User: The target is a MafI family immunity protein from Candidatus Saccharibacteria: MSLTKAIQDYIDKSPYLTNIDVELATMFNDVGEWAVALEHICTILAANGCVLSSQEMAELESLIDKTKKIEYEDFDDAFLNAVKEVSNIHSSRTSV

The starting design is an 86-residue minibinder: MSRREELREDLFKEFPEPLYDAALESLGDPELKAEYRRMVTSILRRAVEVIDVILASGEDDEALKEEFKETAREQIEALREAIRRQ

Predicted structure:
Amino acid sequence: MSLTKAIQDYIDKSPYLTNIDVELATMFNDVGEWAVALEHICTILAANGCVLSSQEMAELESLIDKTKKIEYEDFDDAFLNAVKEVSNIHSSRTSV
Amino acid sequence: MSRREELREDLFKEFPEPLYDAALESLGDPELKAEYRRMVTSILRRAVEVIDVILASGEDDEALKEEFKETAREQIEALREAIRRQ
């Protein structure tokens, strides 16, 4: 499956993205700006406080890893780390 | 639709088309593509900051939203002008 199709599937099945989020992510992906699309997705997930399931997180990480290997373009890991930090904050709060 | 989602719609409703056009126009020049990526990242991060400020204050700050839109318009047009030079 092409990277573009894999990213589009993730966008389309996401329960976290709304109309404008989908439109922008799809647009970036469609013009081959895969890292930008994934960074946009991470920005939305972190800003919305979305706590991803283990499977959702693994799929996102896999797409990011594929992007890094194909283009040699740097995906900025700060975006992924922001998504992960939301899960860490949520876990800390739920322990109380 | 949540308040945060409403604010994102308001801030971004005019931008998909000019962002798409700038992306297509930057094709074929690696330095312009890199500038496009930096511009988009900056716009997206600033939008989050603006929304966070509005939500924290509890009041719609129309001036702040308009400042975001004007800045984003200027950034996109500056890139498109640079593309037209080369």

Where do they meet?

Expert: Binder helices 1 and 2 lie across a mostly helical site. Target I20, L24, M27, F28, V31 and I44 offer hydrophobic surface, while D21, E33, E39 and D76 supply negative charge. All structures and binding changes here are computed, not measured.

User: Taking that design as the baseline, how does binding shift, if at all, with E5N+P16F+L19M+T41F?

Expert: It shifts far downward in the prediction. On helix 1, F16 and M19 keep their predecessors' partners, and N5 gains a hydrogen bond to target N48 while binder R8 loses its own. On helix 2, F41 trades target F79 for V36 and E39. The added bulk may disturb the fit, but no single substitution can be blamed.

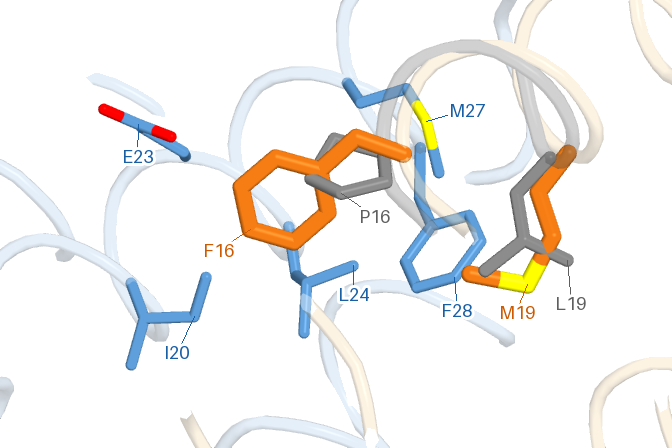
P16F and L19M near target I20, E23, L24, M27 and F28, with old side chains gray, new ones orange and target residues blue. These views use one predicted model apiece and draw its polar contacts as dashes; some don't hold up in repeat predictions, and the text doesn't count them.

User: Does E9Q leave the target bound more firmly than the baseline does?

Expert: No, far less firmly, by prediction. Binder E9 rests against target I20, and the variant has no reliably modelled position on the target. That one contact doesn't explain why removing a charge should cost so much.

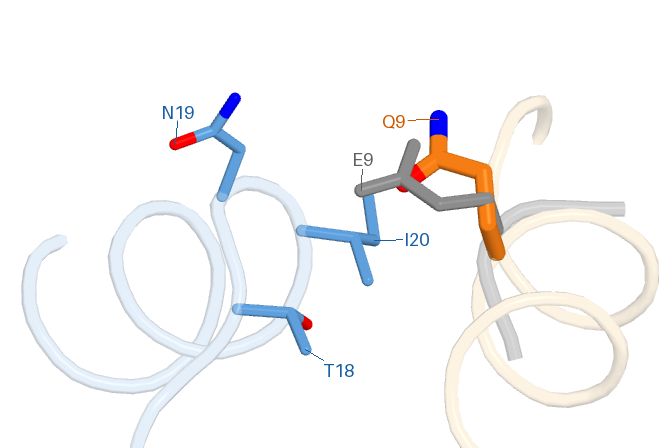
E9Q near target T18, N19 and I20.

User: True or false: K33L binds less tightly than the baseline.

Expert: True, it is predicted to bind much less tightly. Binder K33, on helix 2, forms a salt bridge with target E33. Leucine cannot do that, but the variant's placement is too uncertain to show whether this is the cause.

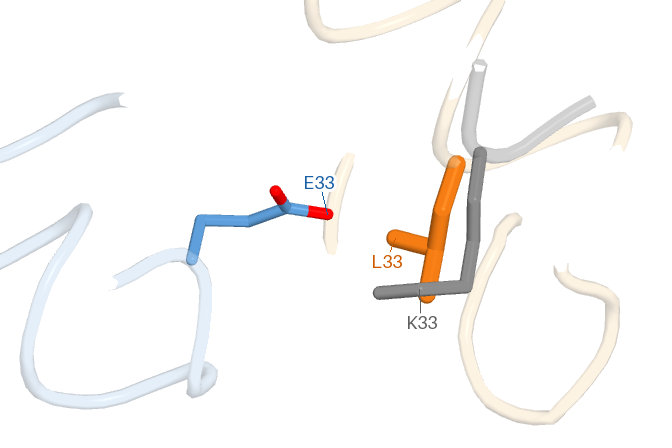
K33L, laid onto the earlier design's pose, near target E33.

User: How does R38K look for binding?

Expert: Promising: predicted binding improves, and this becomes the baseline. Both side chains are positive, and neither touches the target consistently from this spot on helix 2, so the contacts leave the gain unexplained.

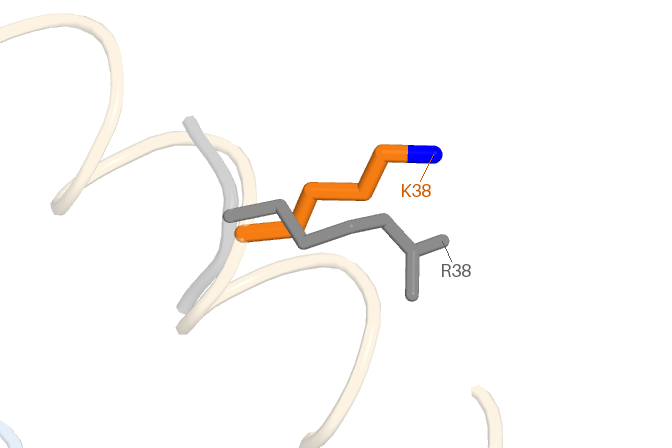
R38K, with no target residue close enough to draw.

User: Is binding preserved, improved or reduced following Y36F?

Expert: Reduced, in the prediction. Without the hydroxyl, the ring still lies against target F28 and E33. Elsewhere, contacts rearrange: binder R8 loses its hydrogen bond to target N48, and binder R37 loses one to the backbone of target D74. The cost may lie in those indirect changes.

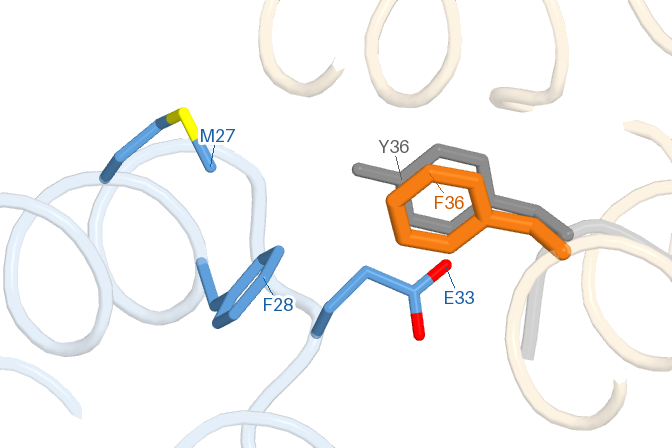
Y36F near target M27, F28 and E33.

User: Which way does binding move with V48H+E49A?

Expert: Upward, by prediction, so both are carried forward. Binder V48 only grazes target T43, whereas the larger histidine settles against it. Position 49 has no lasting contact before or after. Binder L44 also gains target F28, and binder R37 a salt bridge with target E33. The histidine's reach plausibly helps, though the pair shares the credit.

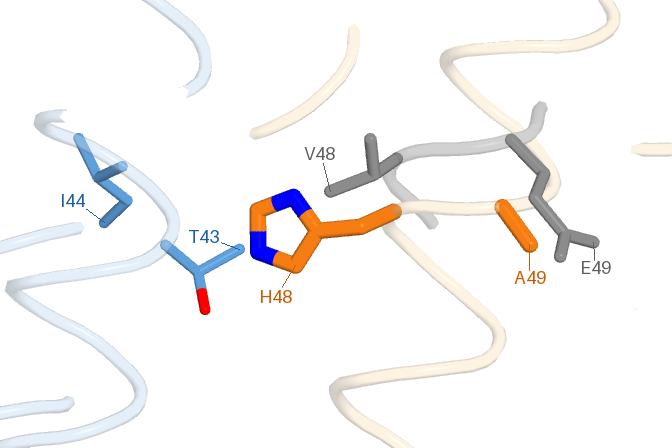
V48H and E49A near target T43 and I44.

User: Is the target held more firmly with E9Q+K33R?

Expert: No, about as firmly in the prediction, so the baseline stays. Arginine keeps lysine's salt bridge to target E33, and binder Q9 skims target I20, as E9 now does. E9Q is tolerated here, so its earlier cost seems to depend on the surrounding sequence.

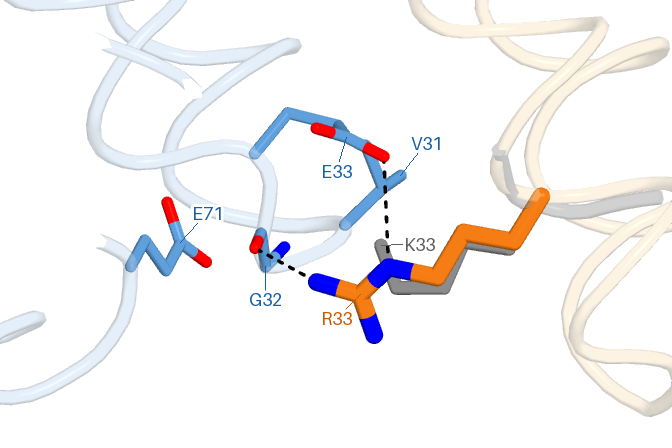
K33R near target V31, G32, E33 and E71.

User: True or false: R4Q+E5K+L44S+R45Q weakens binding.

Expert: True, predicted binding is far weaker. Binder Q4 and K5 still reach the target, but helix 2 gives up a lot. Serine loses binder L44's packing against target F28 and H40, and glutamine loses binder R45's salt bridges to target E39 and D76. Either could matter, and this design cannot separate them.

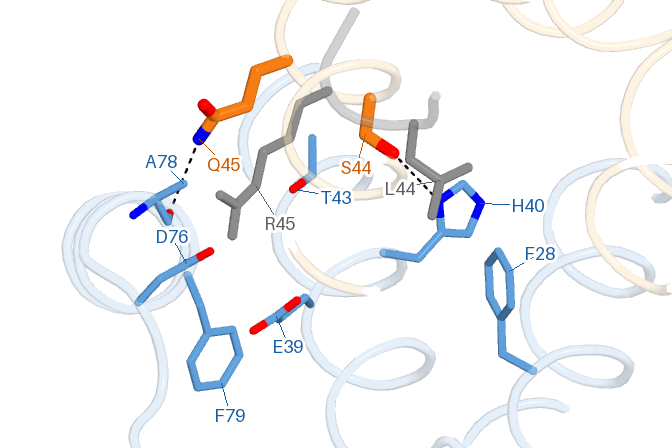
R45Q and L44S near target F28, E39, H40, T43, D76, A78 and F79.

User: What is the outlook for P16L+K33E?

Expert: Unremarkable, with predicted binding about unchanged and the baseline retained. Leucine keeps proline's contacts with target E23 and L24 but drops I20. The binder's new glutamate hardly meets target E33, and the salt bridge is gone. That bridge appears dispensable here, unless the leucine compensates.

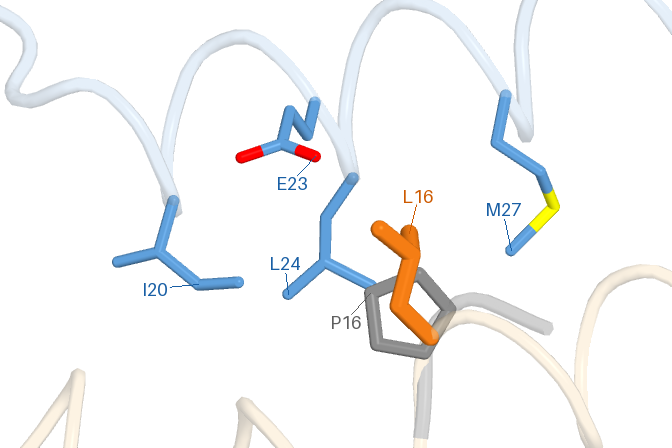
P16L near target I20, E23, L24 and M27.

User: Does L44S alone preserve, improve or reduce binding?

Expert: It greatly reduces predicted binding. Binder L44 nestles against target F28 and H40, while small, polar serine only brushes H40. No other contact is lost, which suggests that hydrophobic bulk matters here and that L44S could account for much of the drop it shared with R4Q+E5K+R45Q.

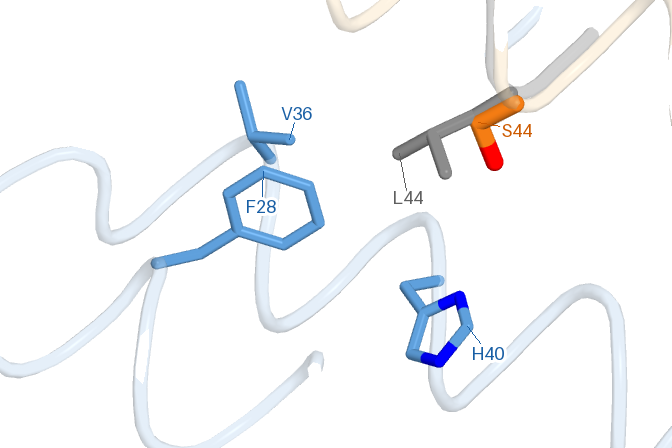
L44S near target F28, V36 and H40.

User: Does binding shift with A23G?

Expert: It isn't predicted to shift appreciably, so the baseline keeps alanine. Removing the methyl group from helix 1 leaves only a faint touch on target V31. That small contact seems to contribute little.

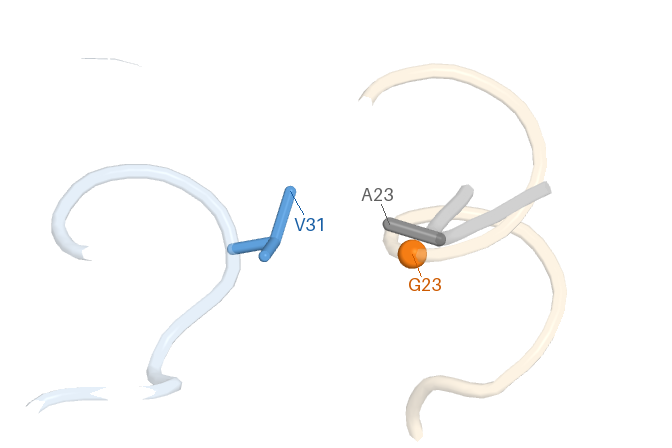
A23G near target V31.

User: I'm curious whether H48S gives a firmer hold on the target.

Expert: No, the predicted hold is far weaker. Serine loses histidine's contact with target T43. Binder L44 also leaves target F28, and binder R37 loses its salt bridge to target E33, undoing gains that came with V48H+E49A. A larger side chain here may help seat helix 2.

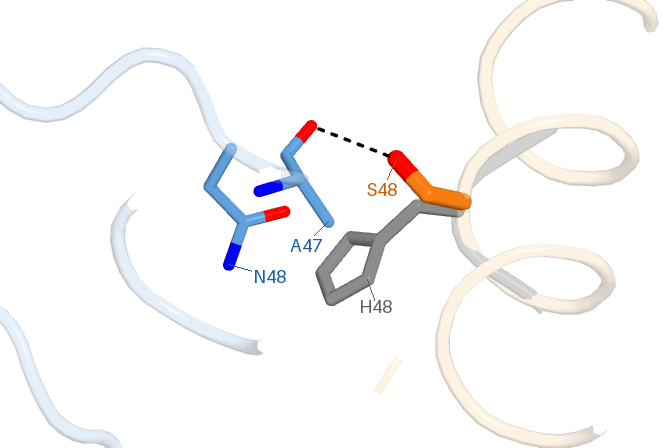
H48S, with the old binder laid onto the new pose, near target A47 and N48.

User: True or false: the R8E variant binds less tightly.

Expert: True, far less tightly in the prediction. From helix 1, binder R8 forms a salt bridge with target D21, lies along I44 and hydrogen-bonds to N48. No dependable bound arrangement emerges for the variant, but a glutamate would probably be repelled by D21.

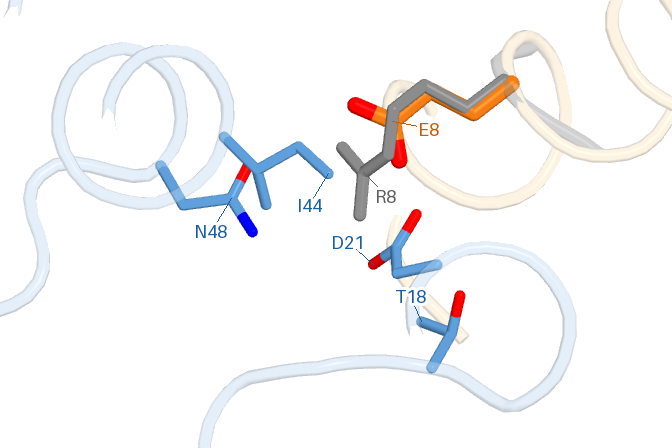
R8E, laid onto the earlier design's pose, near target T18, D21, I44 and N48.

User: How does E5K+P16A+L19F+K33E look?

Expert: Poor; predicted binding deteriorates sharply. In the baseline, binder E5 touches target T18, binder P16 covers target I20, E23 and L24, and binder L19 meets target M27. The variant cannot be placed with confidence, so the cause is unclear. K33E is tolerated alongside P16L, which casts some suspicion on the helix 1 substitutions.

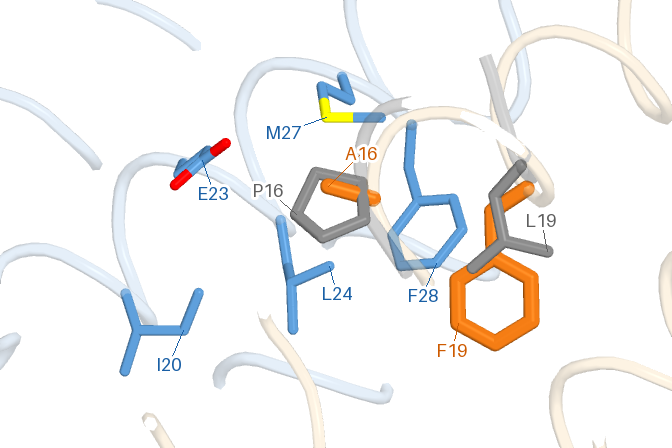
P16A and L19F near target I20, E23, L24, M27 and F28.

User: Is binding preserved, improved or reduced with R8D+K33H?

Expert: Greatly reduced, by prediction. Aspartate loses binder R8's contacts and puts a negative charge close to target D21. Histidine replaces the salt bridge to target E33 with a hydrogen bond and packing. Given the result for R8E alone, position 8 is the likelier cause.

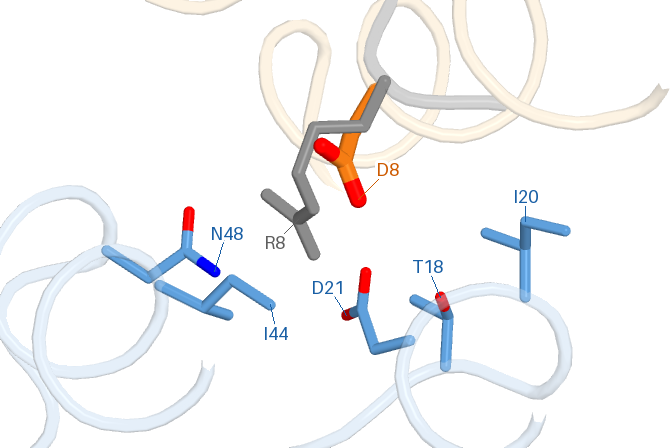
R8D near target T18, I20, D21, I44 and N48.

User: What shift, if any, comes with L24Q+K33R+Y36F+V40A?

Expert: An upward one in predicted binding, making this the baseline. Binder R33 keeps the salt bridge to target E33 and adds a hydrogen bond to the backbone of target V31, which binder Q24 lightly touches. Binder F36 reaches target F28 as well as E33, and binder A40 stays against F28. The smaller alanine may make room for the ring, which could explain why Y36F fares differently here than alone, but no substitution is isolated.

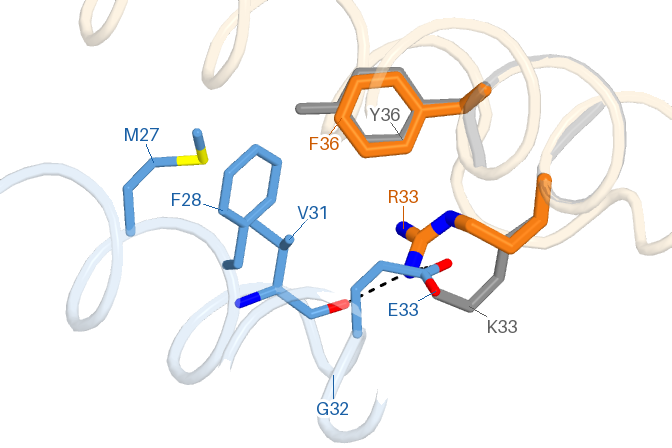
K33R and Y36F near target M27, F28, V31, G32 and E33.

User: Does D61N leave the target bound more firmly?

Expert: No, about as firmly by prediction, so it isn't carried forward. Position 61 lies in a binder loop and makes no sustained target contact either way, so its charge probably matters little.

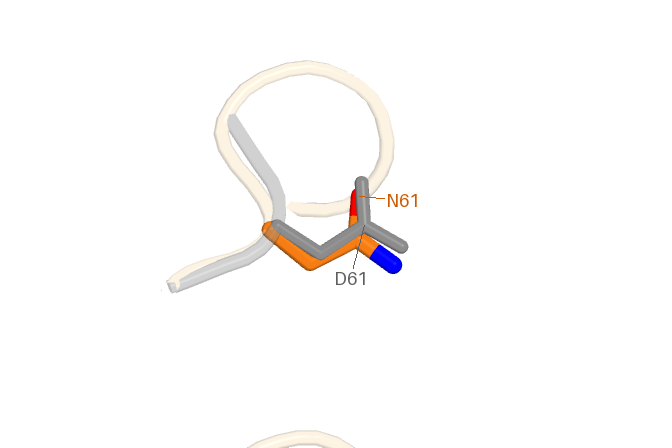
D61N, with no target residue close enough to draw.

User: True or false: R4T+E5Q+L19Y+R33Y binds less tightly than the baseline.

Expert: True, it is expected to bind much less tightly. The original binder residues touch target A47, T18 and M27 from helix 1, and V31 and E33 from helix 2. Tyrosine cannot reproduce binder R33's salt bridge and may crowd position 19, but the modelled complex is too uncertain to assign blame.

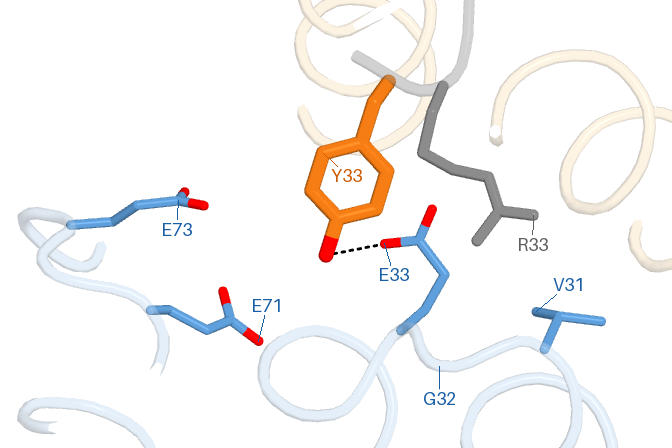
R33Y near target V31, G32, E33, E71 and E73.

User: Which design comes out best overall?

Expert: The one combining R38K, V48H+E49A and L24Q+K33R+Y36F+V40A. Its interface is confidently modelled, and its predicted binding is far better than the starting design's.

Its sequence is: MSRREELREDLFKEFPEPLYDAAQESLGDPELRAEFRKMATSILRRAHAVIDVILASGEDDEALKEEFKETAREQIEALREAIRRQ

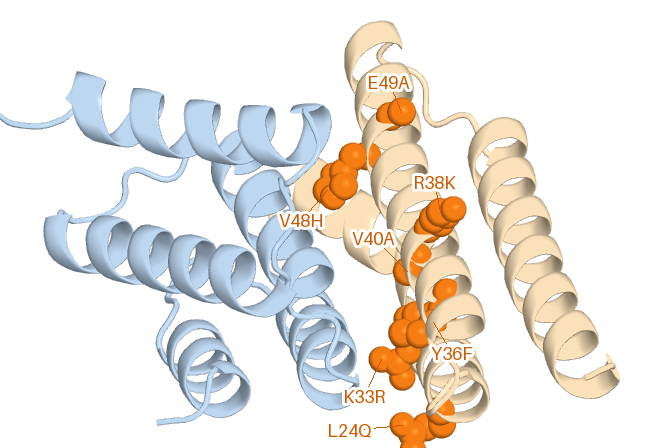
The final complex, with the target pale blue, the binder pale orange and side chains that differ from the start as orange spheres.

User: What does this target want from a binder?

Expert: The predictions most clearly favor three binder residues: arginine at 8 to engage target D21, I44 and N48; hydrophobic leucine at 44 against target F28 and H40; and histidine at 48, large enough to reach target T43.

Around them, the best design covers target I20, L24, M27 and V31 with nonpolar or aromatic side chains at binder positions 12, 16, 19 and 20. Binder R33 and R37 pair with target E33, and binder R45 with target E39 and D76, though the bridge from position 33 is not always needed. Binder F36 and A40 against target F28 are favored only as part of a combination, and K38 helps for no visible reason.

The predictions argue against an acid at binder position 8 and serine at 44 or 48. Leucine at 33 also fares badly, as does every combination that replaces binder L19, although that position is never changed alone.